# Designing a minibinder against a histidine kinase

The target is a histidine kinase from Pseudomonadaceae, possibly just one domain of the protein. The binding site combines a helical surface with neighboring loops and includes both nonpolar and acidic side chains.

Target sequence: MASALRLNTLLNRQFQPDDRLLDTLRNELKLLDGLCRTLGVSELSSFVDTTALELQAAVAMLDDEAKKAVPEPDPQTGQIWGIEDVSWQPVAAGMSTLEALQHHLRKSPHSGLNSNKVRDLLEELDYCISTLAPLETEGAQFHLAVDESGQR

Starting binder, 79 residues: FTEDDLKNPEEMERFAFNVLRRFVKRAKTREQLERYIEFVRKLLDKLKKHMRRERGPDDPELEKVVRRVERAMEEALSS

Folding the sequences together gives this model.
Amino acid sequence: MASALRLNTLLNRQFQPDDRLLDTLRNELKLLDGLCRTLGVSELSSFVDTTALELQAAVAMLDDEAKKAVPEPDPQTGQIWGIEDVSWQPVAAGMSTLEALQHHLRKSPHSGLNSNKVRDLLEELDYCISTLAPLETEGAQFHLAVDESGQR
Amino acid sequence: FTEDDLKNPEEMERFAFNVLRRFVKRAKTREQLERYIEFVRKLLDKLKKHMRRERGPDDPELEKVVRRVERAMEEALSS
Repeated sequence: MASALRLNTLLNRQFQPDDRLLDTLRNELKLLDGLCRTLGVSELSSFVDTTALELQAAVAMLDDEAKKAVPEPDPQTGQIWGIEDVSWQPVAAGMSTLEALQHHLRKSPHSGLNSNKVRDLLEELDYCISTLAPLETEGAQFHLAVDESGQR
Repeated sequence: FTEDDLKNPEEMERFAFNVLRRFVKRAKTREQLERYIEFVRKLLDKLKKHMRRERGPDDPELEKVVRRVERAMEEALSS
């Protein structure tokens, strides 16, 4: 429960972070990737970006003196990384994977998932689809960032 | 994510190179570049000490990784 995914979007070079922590998608990511392969869509993990997590961890591994040596905050992101430093994928590609997972999980029991997990997965998938669907035709991009900030 | 999540020298190398590449890309001045390379050097030293505690002081695979990352830092400074 200490790790989750967060949905970030980019439209017209405008970075938009999101506050919803998608912990069930994170926890079941390997299983969901297997489903993606069976369904013939891109793996959910292909939309995951770990850049922010890795840079934050590197800084956290060193003392406060070393923090003075990190890059200045990027004006577009407020972070020590800019929009060019992370991966971006077309919303349309993500929608294909997310909708395939949603439809499959609604129709088919899966032996590795109890009903509470399926419910939680469907809620998180619905959140992602609802957030991304309005952006699909506008050429927006997105990724799922790994977040280890802790509790839900 | 901590140094304990890096289970072998290959994972340590990938992590260190990813940090190096990102920091070098963002350097706009020579002074920034030197500061960022010093950050990566300190990071590498910490990861190396941690990995030596886990694998022993004379692991040849660890030494090869450390030298590759050090070489990349030297090449970044010489450009």

All structures and binding outcomes here come from computation, and none has been measured. Each candidate mutates the best design so far and is compared with it; its mutations are dropped unless stated otherwise. Residues belong to the binder unless marked as the target's.

## 1. What does R26Q do?

Predicted affinity falls sharply. R26, in helix 1, lies against target P71 and forms salt bridges with target D74 and D85. Glutamine hydrogen-bonds to target D85 and the backbone of target I80, but these neutral bonds seem a poor substitute for charge pairing.

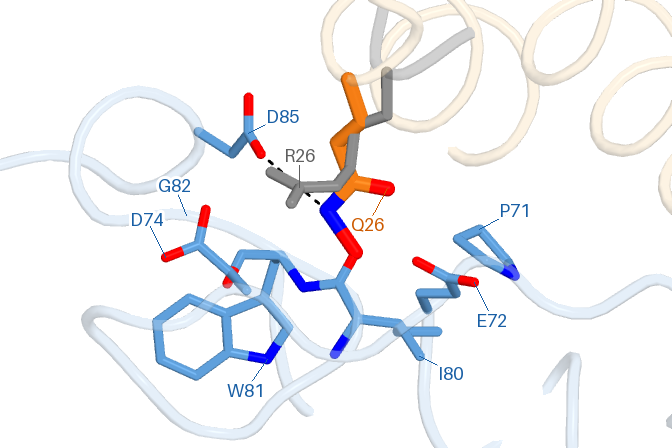
R26Q near target P71, D74, I80 and D85, with the old side chain gray, the new one orange and target residues blue. In every panel, a dashed line is a polar contact in that particular model; the description keeps to bonds found in a majority of the models.

## 2. How do F23M and Y36T fare together?

The candidate ranks lower. F23 in helix 1 covers target V70, P71 and I80, while Y36 in helix 2 covers target A69, V70 and P71. Both replacements only graze this nonpolar loop, and either could explain the loss.

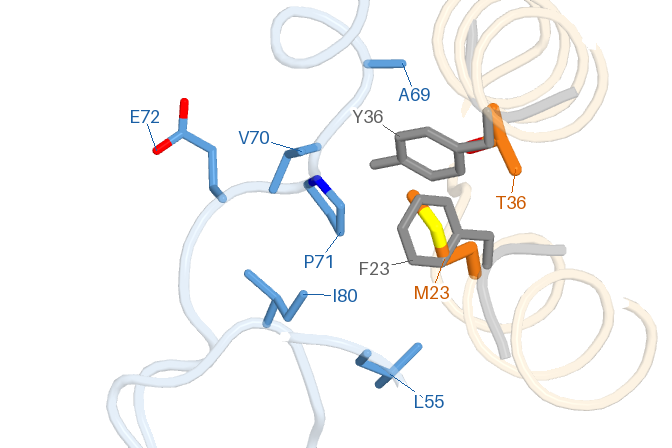
F23M and Y36T beside target A69, V70, P71 and I80.

## 3. What about E3D with F23L?

The pair is predicted to weaken binding. D3, in the N-terminal loop, moves closer to target M61, but L23 keeps only target P71 among the ring's partners. K25 also loses its salt bridge to target D85. Neither mutation is isolated.

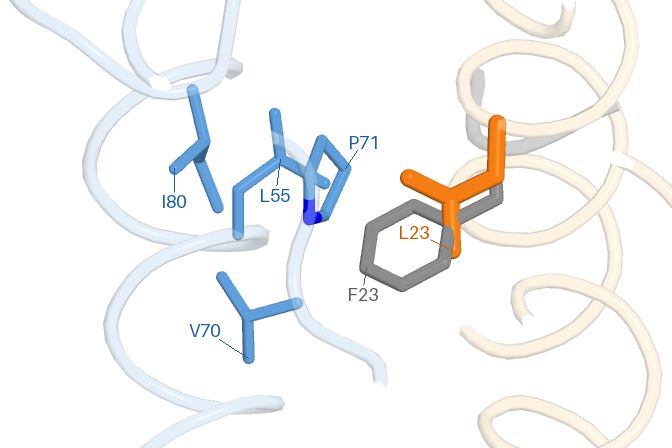
F23L with target L55, V70, P71 and I80.

## 4. What follows from F15Q and R22Q?

This candidate ranks far lower. In helix 1, F15 rests on target E54, A58 and M61, and R22 touches target L55 and hydrogen-bonds to target T51 and the backbone of target D85. The variant cannot be placed reliably, so its contacts are unknown, though losing the nonpolar ring is one possible cause.

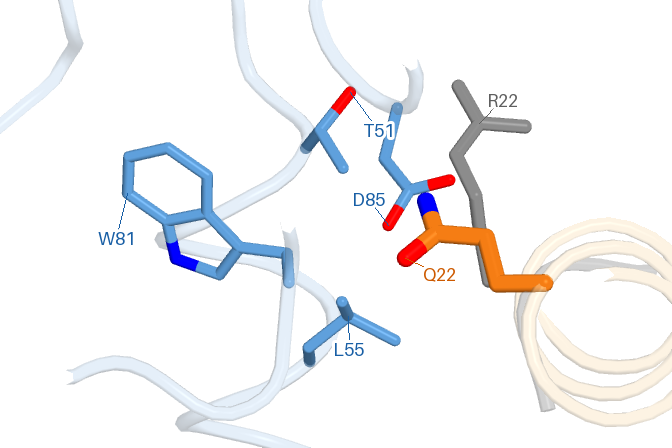
R22Q laid onto the earlier design's pose, near target T51, L55, W81 and D85.

## 5. What does K25R do?

Predicted affinity rises. Arginine at this helix 1 position keeps lysine's salt bridge to target D85 and adds a hydrogen bond to the backbone of target E84. Its longer reach and branched tip probably let it serve both partners. K25R is carried forward into the best design so far.

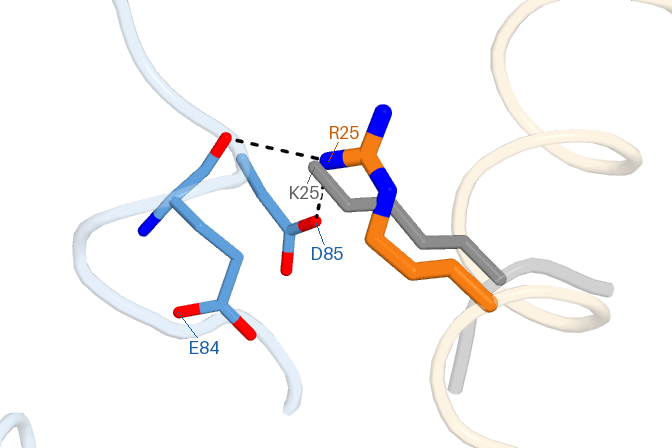
K25R beside target E84 and D85.

## 6. How does E3P with R26V compare?

The combination is computed to be unfavorable. In the updated design, R26 pairs with target D74, E84 and D85 and touches target P71 and W81; valine retains only target P71. P3 meets target M61, and R22 picks up target D74, perhaps offsetting part of the loss.

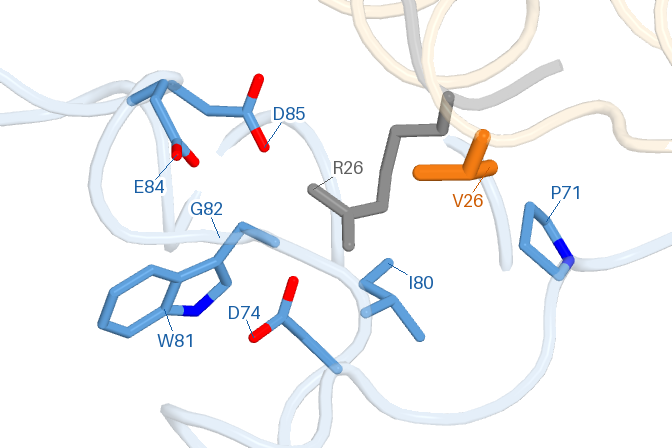
R26V among target P71, D74, W81, E84 and D85.

## 7. What happens with T2I and Y36R?

They are predicted to be strongly deleterious. The binder shifts: R36 pairs with target D85 instead of covering the target's nonpolar loop, I2 meets target A57, and F1 loses its backbone hydrogen bond to target E148. A new salt bridge need not help when the surrounding fit changes.

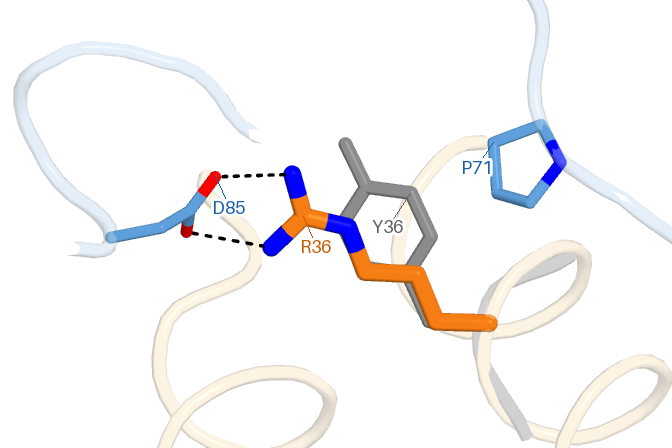
Y36R near target P71 and D85, with the old binder laid onto the new pose.

## 8. What is the effect of F23Q?

It is predicted to be neutral. Glutamine trades the ring's nonpolar contacts for a hydrogen bond to the backbone of target I80. R26 rearranges, giving up target D74 and bonding to the backbone of target E72. These exchanges apparently balance, so position 23 need not be aromatic. The best design so far keeps F23.

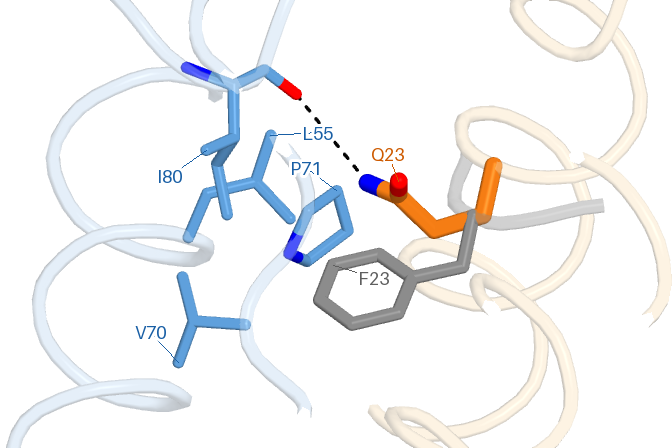
F23Q with target L55, V70, P71 and I80.

## 9. What do E3L and F39N do together?

Predicted affinity falls. F39, in helix 2, fills a patch formed by target A58, V59, L62, A66, A69 and V70. Asparagine hydrogen-bonds to the backbones of target A66 and A69 but covers less of it. That lost coverage may outweigh L3's new contact with target M61.

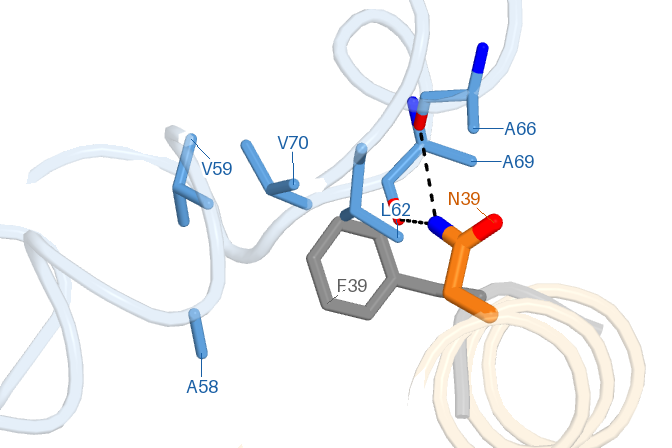
F39N amid target A58, V59, L62, A66, A69 and V70.

## 10. How does R26Q behave with R25 present?

It again ranks far lower. Glutamine touches target P71 and hydrogen-bonds to target D85, but the salt bridges to target D74, E84 and D85 disappear. The neighboring arginine apparently cannot stand in for R26.

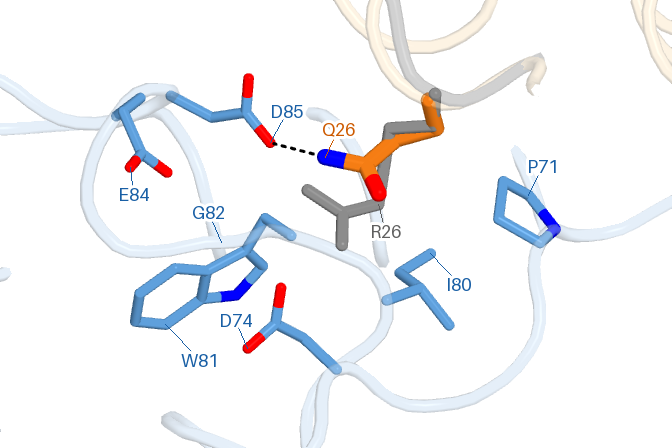
R26Q near target P71, D74, W81, E84 and D85.

## 11. What about F1M with Y36Q?

The pair is predicted to be deleterious. At the N-terminus, methionine keeps target L53, A57 and the bond to target E148, exchanging target M61 for E54. Q36 only brushes the loop that tyrosine covers, and F23 loses target V70 and I80. The contacts point toward position 36, without isolating it.

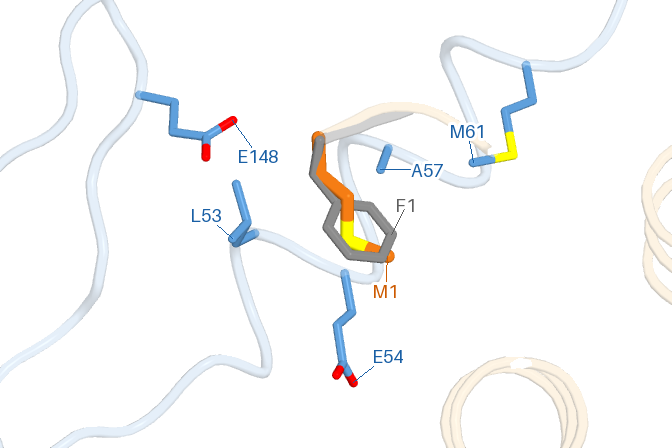
F1M beside target L53, E54, A57, M61 and E148.

## 12. How do F23R and Y36H fare?

Predicted affinity drops steeply. R23 touches target P71 and hydrogen-bonds to the backbone of target A69, but finds no acidic partner, while H36 hardly reaches the target. Removing both large rings probably leaves the loop poorly covered.

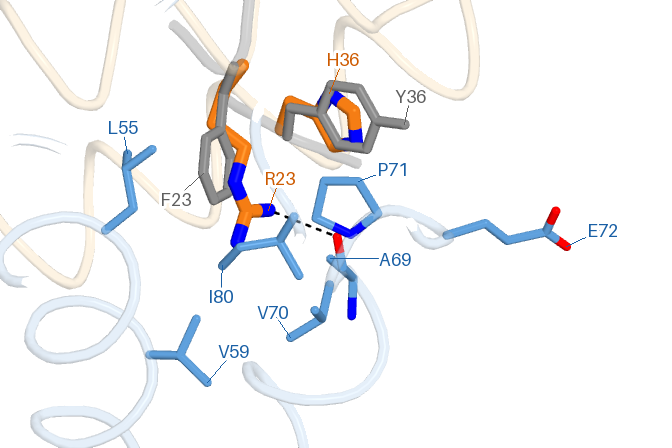
F23R and Y36H near target A69, V70, P71 and I80.

## 13. What does V19R do?

It is computed to be highly unfavorable. V19, in helix 1, sits against target L55 and A58. No dependable binding arrangement emerges for the variant; a long, charged side chain plausibly cannot fit this close, nonpolar spot.

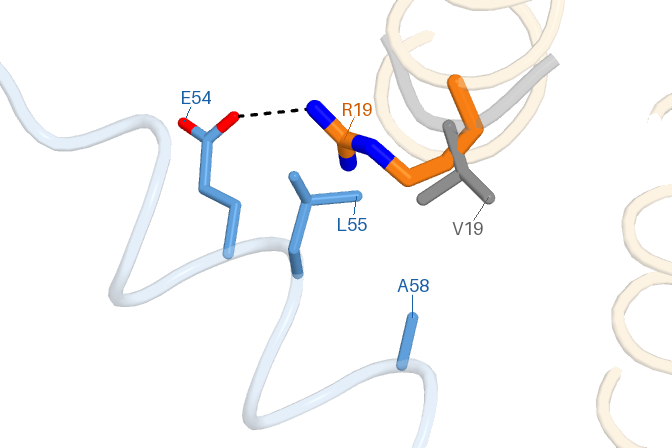
V19R beside target E54, L55 and A58.

## 14. What follows from F39Y and K46V?

The candidate ranks lower. Y39 hydrogen-bonds to the backbone of target A58 but loses target V59. In helix 2, K46 lies along target M61 and L62 and bonds to the backbone of target M61, whereas valine scarcely reaches either. Both mutations may contribute.

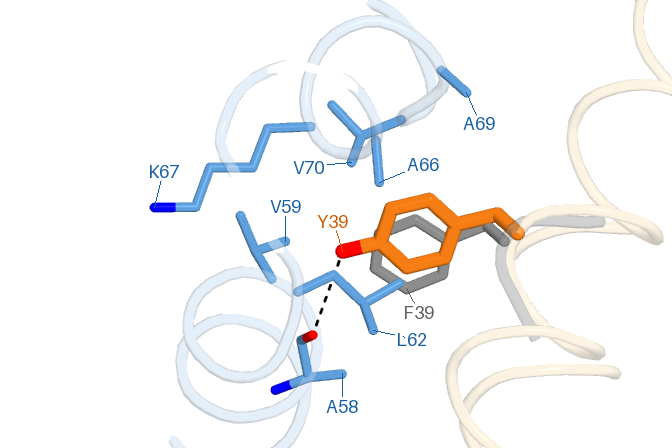
F39Y among target A58, V59, L62, A66, A69 and V70.

## 15. How does F1G with R22H compare?

Together they are predicted to weaken binding greatly. Glycine holds no lasting contact, giving up target L53, A57, M61 and E148. H22 still touches target L55 and D85, without arginine's hydrogen bonds. The detached N-terminus is a plausible cause, though it is not tested alone.

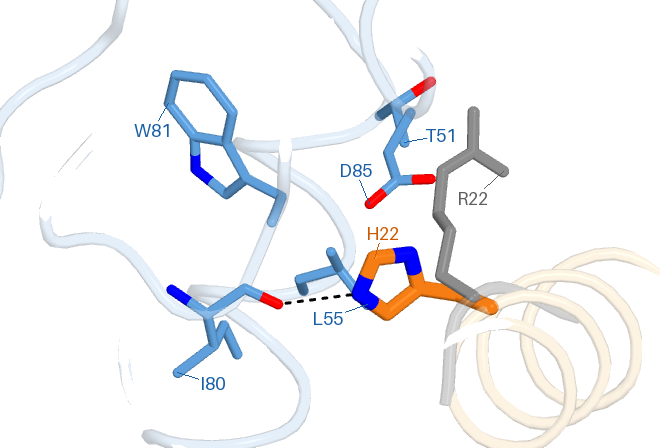
R22H near target T51, L55 and D85.

## 16. What happens with R25K and Y36M?

Predicted affinity falls. Lysine keeps the salt bridge to target D85 but loses the backbone of target E84, undoing the gain of candidate 5. M36 retains only target P71, which may add to the cost.

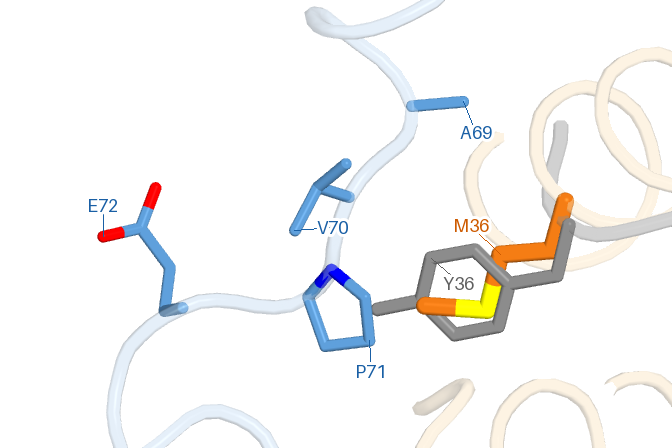
Y36M beside target A69, V70, P71 and E72.

## 17. What do R26H and L47M do together?

This candidate ranks much lower. H26 keeps target P71 and W81 and hydrogen-bonds to target D85, but this shorter, mostly uncharged residue forms no salt bridges. Position 47, in helix 2, only skims target M61 before and after, so R26H is the likelier cause.

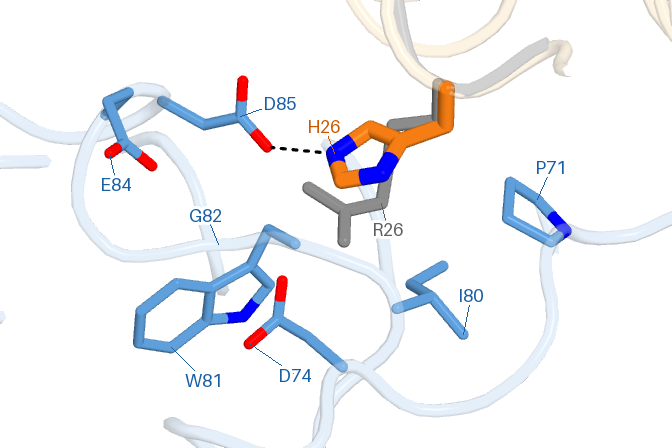
R26H among target P71, D74, W81, E84 and D85.

## 18. What about F1M with R22V?

The pair is predicted to strengthen binding. M1 lies on target L53, E54 and A57 and keeps the bond to target E148. V22 gives up arginine's hydrogen bonds but stays against target L55 and D85, while R21 takes over bonding to the backbone of target D85. A compact residue may suit this spot among arginines, but neither mutation earns the credit alone. Both are carried forward.

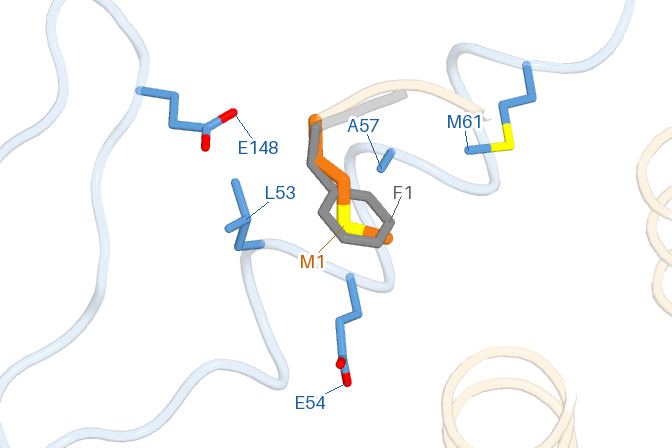
F1M with target L53, E54, A57, M61 and E148.

## 19. How do R26I and F39Y fare?

They are predicted to be severely deleterious. I26 keeps only target P71, losing the salt bridges to target D74 and D85. Y39 bonds to the backbone of target A66 but leaves target A58, V59 and V70. D5 also approaches the like-charged target E148. The result fits the other losses at position 26, though tyrosine may share the cost.

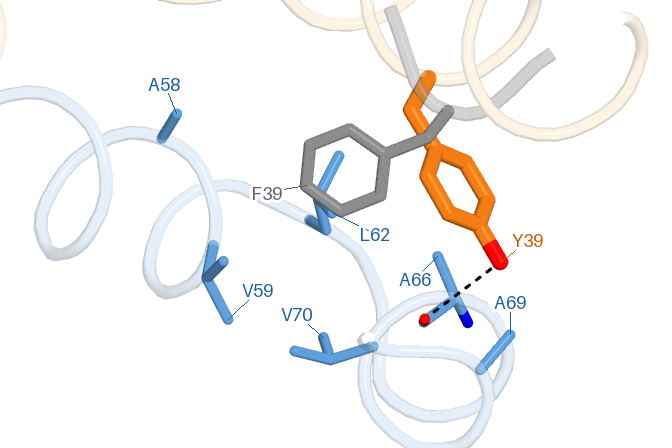
F39Y near target A58, V59, L62, A66, A69 and V70.

## The resulting design

Candidate 18 is the overall best, carrying F1M, R22V and K25R. It ranks far higher than the starting binder, and its interface is predicted with confidence.

Final sequence: MTEDDLKNPEEMERFAFNVLRVFVRRAKTREQLERYIEFVRKLLDKLKKHMRRERGPDDPELEKVVRRVERAMEEALSS

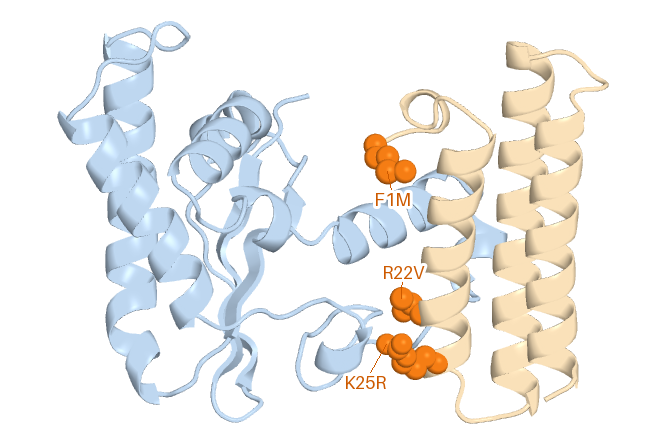
The whole final complex, with the target pale blue, the binder pale orange and the side chains changed by F1M, R22V and K25R as orange spheres.

## What this target wants from a binder

The predictions favor arginines facing the target's acidic patch: R26 toward target D74 and D85, and R25 toward target E84 and D85. Every candidate replacing R26 with a neutral residue ranks lower, even when it makes hydrogen bonds.

They also favor nonpolar coverage beside those charges. Small V19 fits against target L55 and A58, where arginine is best avoided. F15 covers target A58 and M61, F39 fills the patch around target V59 and L62, Y36 covers target A69 to P71, and long K46 reaches target M61. Candidates replacing these last residues all rank lower, although each includes a second mutation. Position 23 is more flexible, accepting phenylalanine or glutamine.

Finally, the predictions favor M1 combined with compact V22, keeping the N-terminus against target L53, A57 and E148. They argue against pairing glycine at position 1 with histidine at 22, and against assuming that a new hydrogen bond or salt bridge will repay lost nonpolar contact.